# Reshaping a minibinder against a bacterial cupin

Our target was a bacterial cupin domain-containing protein. Its site centred on a nonpolar patch formed by Ile73 and Trp92, both in strands. Around that patch lay loops carrying Gly37 through Gln42, Asp69 through Ala71, and Pro95 with His96.

Here is the target sequence: MDHKNIFANIPKQISSEVLEDLIKTEHFRVERIVSHGHSSAQDYWYDQEQDEWVIILKGSAGLLFEGNDTAVIMNPGDYVNIPAHQKHRVEWTAPHAETVWLAIHY

And here is the starting design, an 87-residue helical minibinder: QILTLEELLRVFKAQKNLTAKHRTARALYQAFSVESGGKITLEEAREKAKEYVKNNPEYLEKFGKGATPEDVDEYFKLVEELVKKLQ

A model of the two together, with the target as the first chain:
Amino acid sequence: MDHKNIFANIPKQISSEVLEDLIKTEHFRVERIVSHGHSSAQDYWYDQEQDEWVIILKGSAGLLFEGNDTAVIMNPGDYVNIPAHQKHRVEWTAPHAETVWLAIHY
Amino acid sequence: QILTLEELLRVFKAQKNLTAKHRTARALYQAFSVESGGKITLEEAREKAKEYVKNNPEYLEKFGKGATPEDVDEYFKLVEELVKKLQ
């Protein structure tokens, strides 16, 4: 039985977010996301068909939901459940560190 | 002056109709405030944000509407004025 570490094999310099499916079935998907100062492209809003439960494991981020004035600050251990079709975007991620997210799409 | 993260969010909530370049500066202020554990002064955050935009021009063209150090200065002056009014 092999085990893996969600913090392993993160490149020191990344030009864009690194996404990796950890588990993918018909009914749900578990994804690791790694950012280093990355944010959503200008005026881009995610609008997804599935619910997304997402947690910060390392680093920090500001997550902005449509209709809110300011981003929600997320630190390690913070999570949010984003309903399907709730528009959201990443306003910022830690500018000088890796931010590691674990997302469950279901 | 050092604003707590809660005070900072209150300031941000009071701001209306920011330009995209000022929203970039605001995002950097929040990011650096979190990075410091809420221990950063307004002046330190301004200088860190200015240095970041200066050193990352290609990234900012893609994500930050081409924000410049001058846009950061403008934004932080607005913050200083608003903090005085909220006292």

Every structure and outcome here was computed rather than measured, with each effect resting on a prediction of the interface. Each variant was built on the best design so far, which I'll call the template.

## Ala27 to Leu and Ala31 to Leu

Binding with Ala27 to Leu and Ala31 to Leu was predicted to worsen sharply. Both alanines, in the binder's second helix, had rested against the target's Trp92, and Ala31 also met Pro95. The variant could not be placed reliably, perhaps because the leucines held the helix too far away.

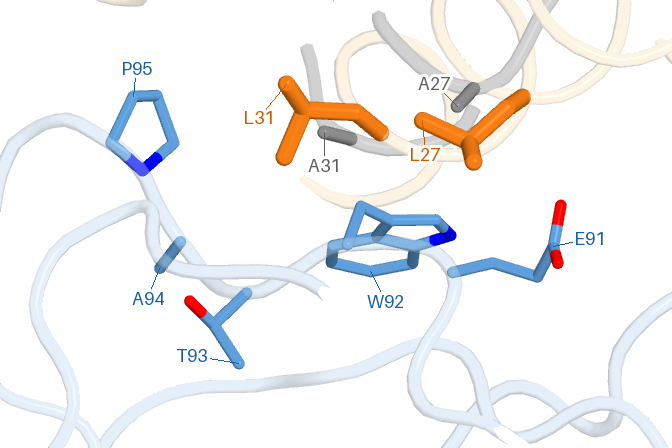
Ala27 to Leu and Ala31 to Leu near target Trp92 and Pro95, with old side chains gray, new ones orange and target residues blue. Each close-up shows one of several predicted models, with close polar atoms joined by dashes; the description keeps to bonds found in a majority of the models.

## Lys62 to Thr and Lys65 to Asp

Given Lys62 to Thr and Lys65 to Asp, the model expected essentially unaltered binding. Lys62, in the third helix, had no lasting target contact, and threonine only grazed the target's Ala41 and Gln42. At loop position 65, aspartate leaned on Gln42 as lysine had, despite the reversed charge. The template stayed.

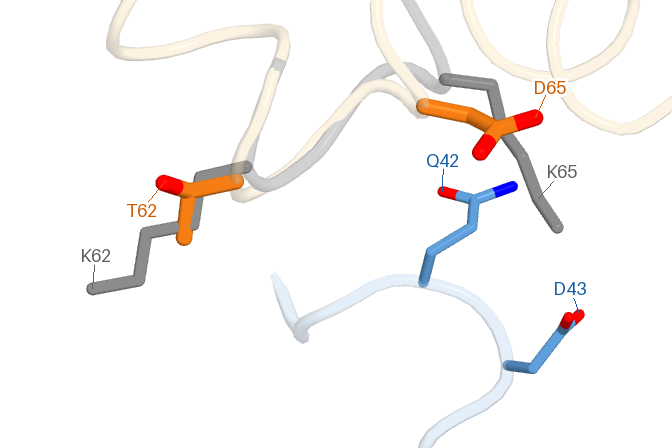
Lys62 to Thr and Lys65 to Asp beside target Gln42 and Asp43.

## Ala27 to Val and Gln30 to Trp

Next came Ala27 to Val with Gln30 to Trp, giving a much looser predicted binder than the template. Gln30, in the second helix, had lain across the target's Ile73 and Trp92, hydrogen bonding to the latter. No convincing complex emerged, possibly because both substitutions added bulk against Trp92.

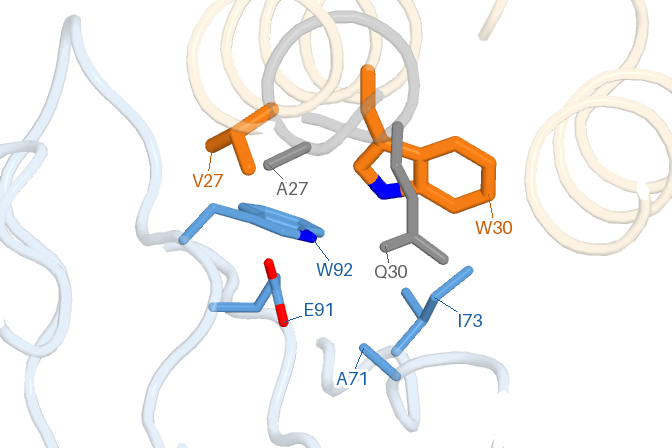
Ala27 to Val and Gln30 to Trp near target Ile73 and Trp92.

## Gln30 to Tyr and Tyr52 to Leu

Predicted binding with Gln30 to Tyr and Tyr52 to Leu fell steeply. One substitution removed the amide bonded to the target's Trp92, and the other removed a third-helix ring resting on its Pro95. The binder's placement became uncertain, and either loss could have mattered.

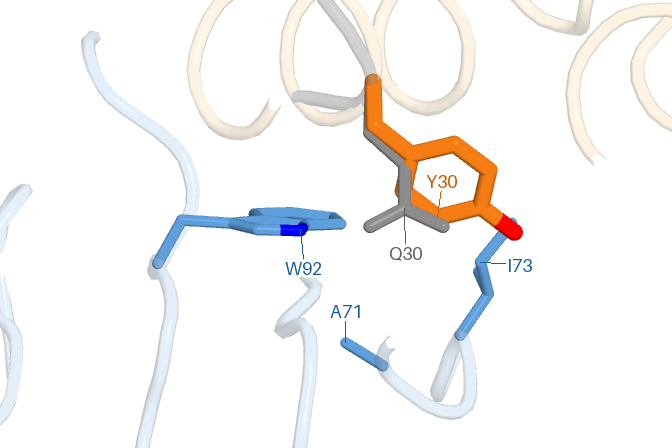
Gln30 to Tyr, laid onto the template's pose, near target Ile73 and Trp92.

## Phe32 to Gly and Phe63 to Leu

Given Phe32 to Gly and Phe63 to Leu, the model expected greatly diminished binding. Phe32, in the second helix, had covered the target's Pro95 and His96, while Phe63, in the third, touched Ala41. No dependable arrangement remained. Glycine offers no side chain and tends to destabilize helices, which may have contributed.

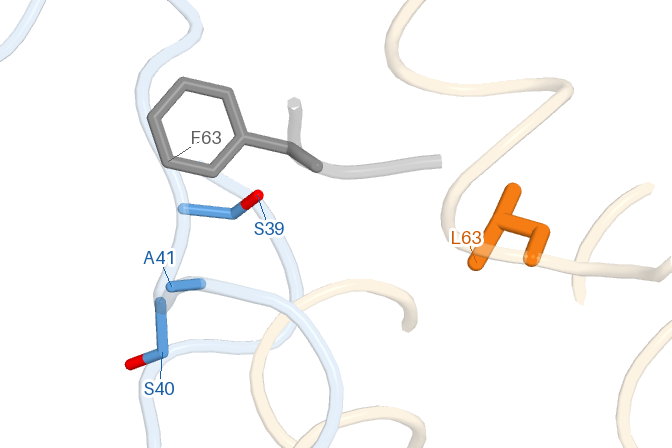
Phe63 to Leu, laid onto the template's pose, beside target Ser39 through Ala41.

## Tyr52 to Asn and Phe63 to Tyr

The variant with Tyr52 to Asn and Phe63 to Tyr was modelled as a far looser binder. Both substitutions added polarity where rings had met nonpolar target residues, Pro95 and Ala41 respectively. Burying polar groups may have been costly, though there was no trustworthy complex to inspect.

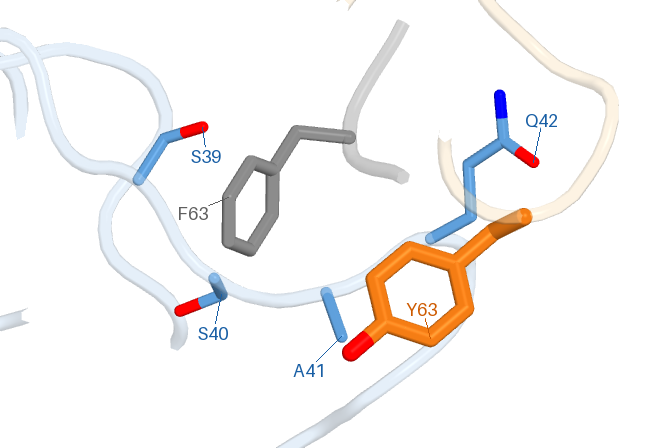
Phe63 to Tyr, laid onto the template's pose, beside target Ala41 and Gln42.

## Leu9 to Gln and Ala20 to Pro

Binding with Leu9 to Gln and Ala20 to Pro was predicted to improve. Leu9, in the first helix, had only brushed the target's Thr70 and Ala71. Glutamine's amide hydrogen bonded to Thr70 and the Ala71 backbone. Pro20, in the second helix, reached the target's Gln42, where alanine had made no steady contact.

Either gain might have outweighed the loss of a hydrogen bond from binder Tyr59 to the target's Ser39 backbone. Both substitutions entered the template.

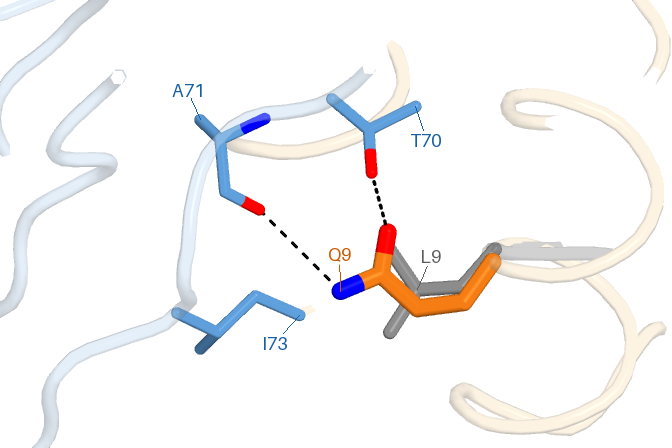
Leu9 to Gln beside target Thr70, Ala71 and Ile73.

## Gln9 to Met and Val34 to Leu

Given Gln9 to Met and Val34 to Leu, the model expected much weaker binding and settled on no clear placement. Methionine lacked Gln9's hydrogen-bonding amide, but remember that nonpolar leucine had been tolerated there. That cast suspicion on position 34 in the second helix, where a longer side chain may have crowded the target's Ile73 and Trp92.

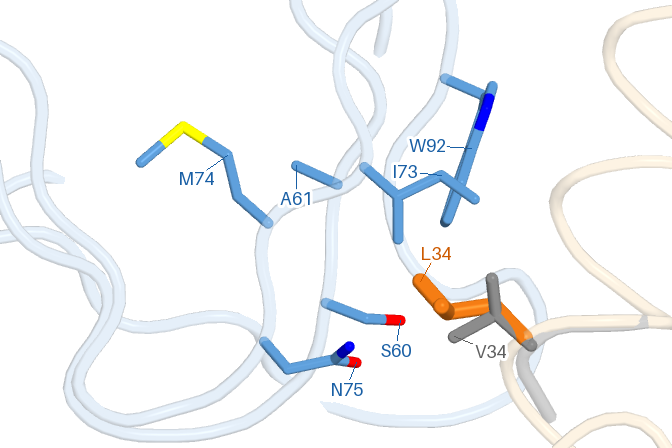
Val34 to Leu, laid onto the template's pose, near target Ile73 and Trp92.

## Phe12 to Asn and Phe32 to Trp

Phe12 to Asn and Phe32 to Trp were evaluated together, giving a far looser predicted binder with no reliable docking. Phe12, in the first helix, had rested on the target's Thr70. Losing that ring could have hurt, as could forcing a larger one against the target's Pro95 and His96.

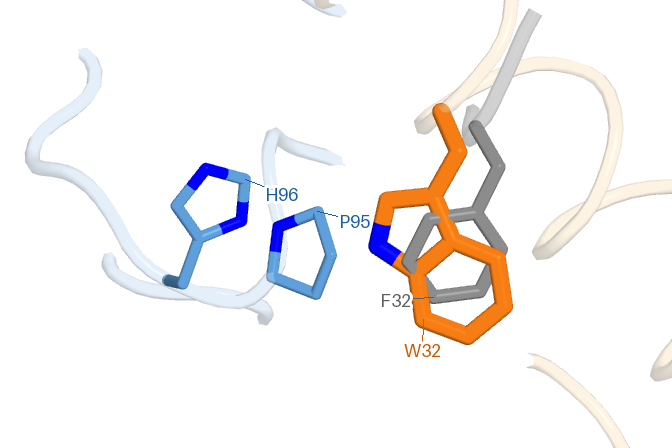
Phe32 to Trp beside target Pro95 and His96.

## Gln30 to Trp

Predicted binding with Gln30 to Trp alone worsened greatly. This substitution was enough to leave the complex unresolved. Presumably the bulky ring could not reproduce glutamine's fit over the target's Ile73 or its hydrogen bond to Trp92.

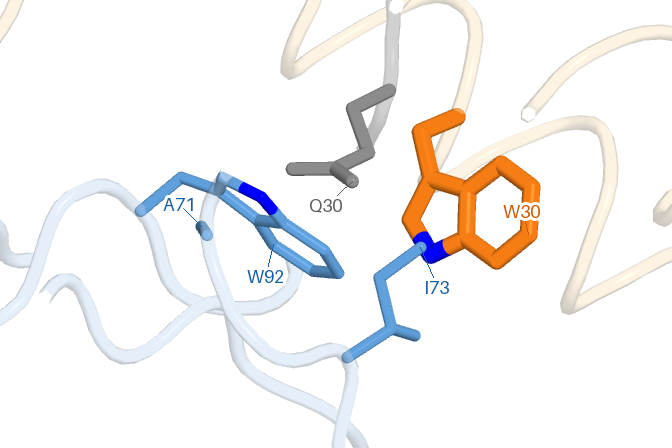
Gln30 to Trp near target Ala71, Ile73 and Trp92.

## Tyr59 to Arg

Given Tyr59 to Arg, the model expected diminished binding. This third-helix tyrosine had lain against the target's Gly37 and His38, hydrogen bonding to their backbone. Arginine instead touched His36 and Gly37 and bonded to the His36 backbone. A flat, rigid ring may have suited that loop better than a flexible, charged chain.

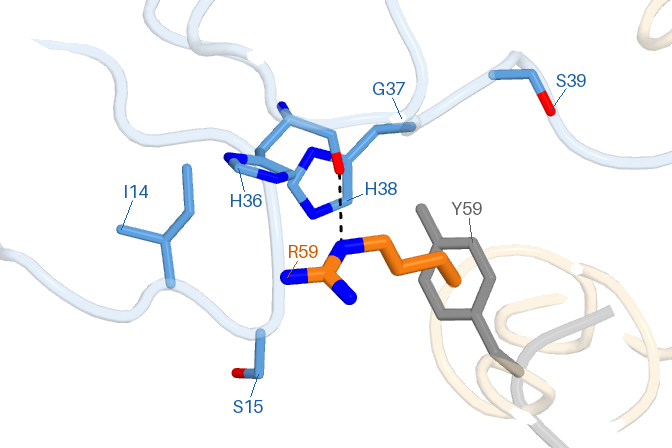
Tyr59 to Arg beside target His36 through Ser39.

## Pro57 to Ala

Next was Pro57 to Ala, and the result was a tighter predicted binder than the template. Neither residue at this third-helix position kept contact with the target. Elsewhere, however, binder Tyr59 and Lys65 gained hydrogen bonds to the target's Ser39 backbone, and Lys65 settled against Gln42, while binder Glu35 lost its bond to His96.

Proline disrupts helical hydrogen bonding, so alanine may have let the helix present its neighbours better. Ala57 was carried forward.

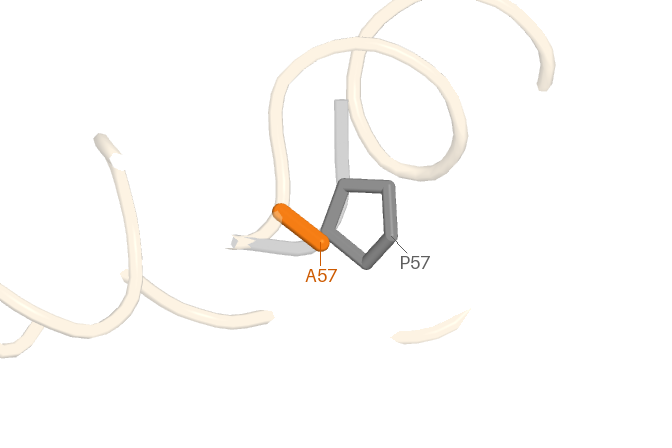
Pro57 to Ala, with no target residue close enough to be drawn.

## Arg23 to Leu and Phe63 to Met

Binding with Arg23 to Leu and Phe63 to Met was computed to improve. Leucine gave up a salt bridge from the second helix to the target's Glu91. Methionine preserved the contact with target Ala41 and the backbone-to-backbone hydrogen bond with Gln42.

Binder Lys65 now touched Ala41, but lost its Ser39 backbone bond and approached the target's similarly charged Arg89. These contacts did not readily explain the gain. Both substitutions joined the template.

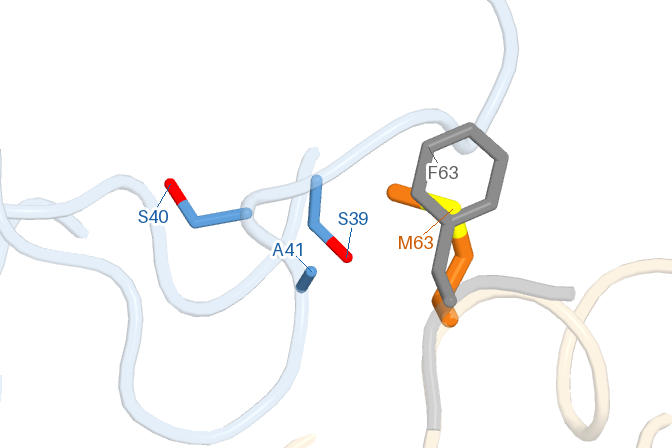
Phe63 to Met beside target Ser39, Ser40 and Ala41.

## Ala27 to Ile and Met63 to Val

Given Ala27 to Ile and Met63 to Val, the model expected greatly reduced binding. Ile27 touched the target's Glu91 as well as Trp92, and Val63 kept methionine's contacts. Binder Lys65 left Ala41, though it and Glu35 gained hydrogen bonds to the target's backbone. The contacts explained little, but both new side chains branched close to the backbone, which may have strained their helices.

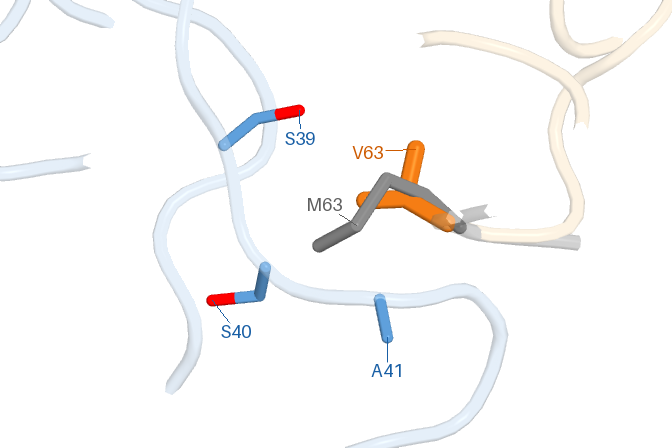
Met63 to Val beside target Ser39, Ser40 and Ala41.

## Glu35 to Arg

Glu35 to Arg produced a much looser predicted binder, with no credible placement. This second-helix glutamate had merely skimmed the target's Pro95 and His96, so lost contact hardly accounted for the drop. Arginine's length or opposite charge might have been responsible.

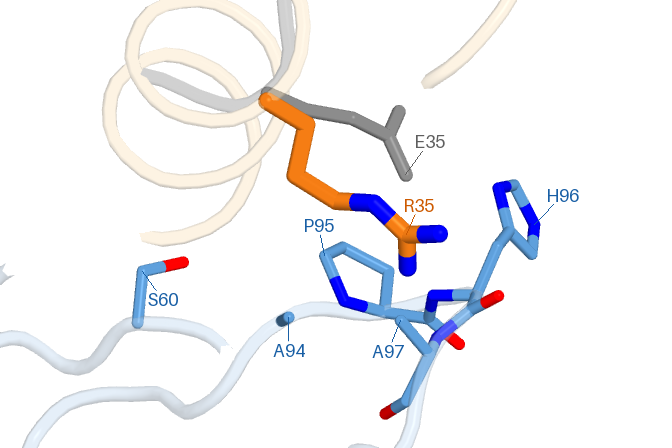
Glu35 to Arg, laid onto the template's pose, near target Pro95 and His96.

## Ala27 to Val and Lys65 to Ser

Modelled binding with Ala27 to Val and Lys65 to Ser worsened sharply. Lys65 had lain along the target's Ala41 and Gln42, hydrogen bonding to Ser39 and the Ser40 backbone, whereas serine scarcely reached Gln42. Val27 added contact with target Glu91 beside Trp92. Since aspartate had been tolerated at 65 in an earlier template, crowding at 27 was also a plausible cause.

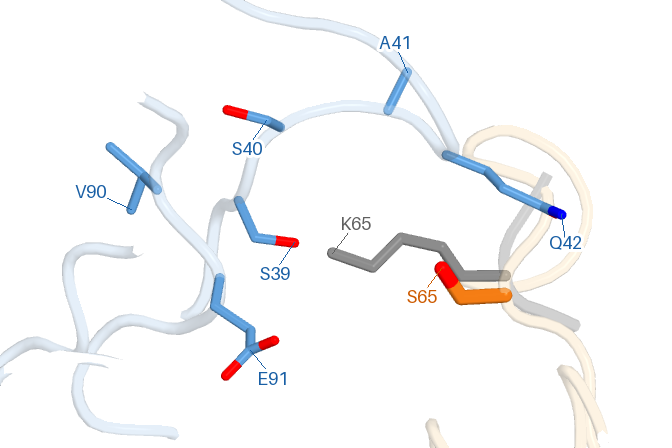
Lys65 to Ser near target Ser39 through Gln42 and Glu91.

## Gln30 to Met

Given Gln30 to Met, the model expected far weaker binding. Methionine still touched the target's Trp92, but lost the hydrogen bond and the Ile73 contact. The binder shifted: its Ala27 and Ala31 came away from Trp92, while its Gln9 and Lys13 gained contacts around target Asp69, Thr70 and Ile73. Because methionine resembles glutamine in size, this suggested that the amide helped position the helix.

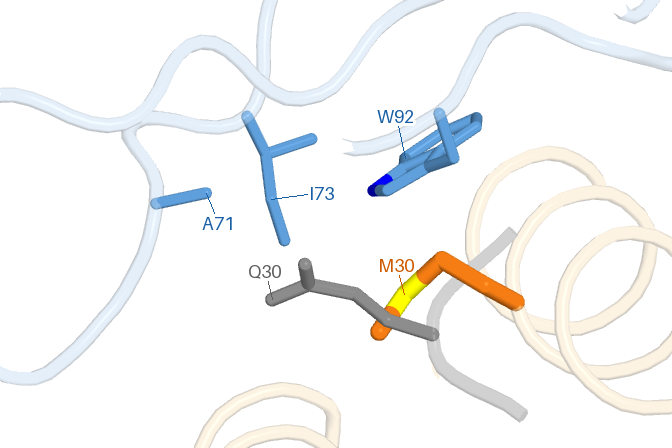
Gln30 to Met near target Ala71, Ile73 and Trp92.

## The final design and what this target favored

The best design combined Leu9 to Gln, Ala20 to Pro, Arg23 to Leu, Pro57 to Ala and Phe63 to Met. It was predicted to bind far better than the starting design, with a confidently modelled interface.

Here is its sequence: QILTLEELQRVFKAQKNLTPKHLTARALYQAFSVESGGKITLEEAREKAKEYVKNNAEYLEKMGKGATPEDVDEYFKLVEELVKKLQ

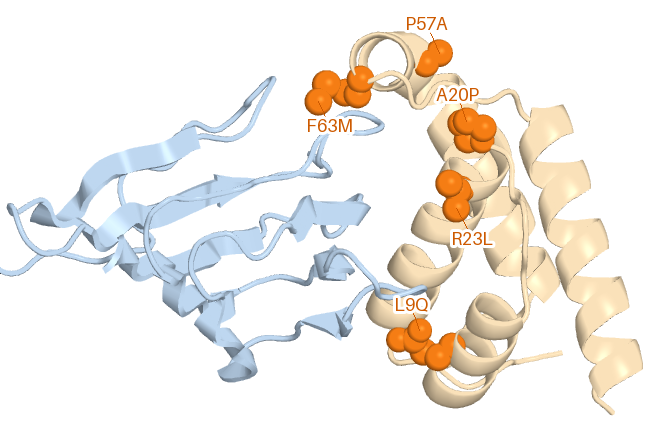
The final complex, with the target pale blue, the binder pale orange and side chains that differ from the start as orange spheres.

So what should you take away? The predictions favored a helix seated closely over the target's Ile73, Trp92 and Pro95, with alanines at binder positions 27 and 31, a hydrogen-bonding glutamine at 30 and a compact valine at 34. Binder Phe32 and Tyr52 supplied rings against Pro95.

Around that core, they favored polar Gln9 facing the target's Thr70 and Ala71. Along its Gly37 to Gln42 loop, the binder offered nonpolar Pro20 and Met63, aromatic Tyr59 and long Lys65, supported by helix-friendly Ala57.

The clearest things to avoid, each tested alone, were tryptophan or methionine at 30 and arginine at 35 or 59. With less certainty, because the substitutions came in pairs, the predictions also argued against enlarging 27, 31 or 34 and against replacing the rings at 32 and 52.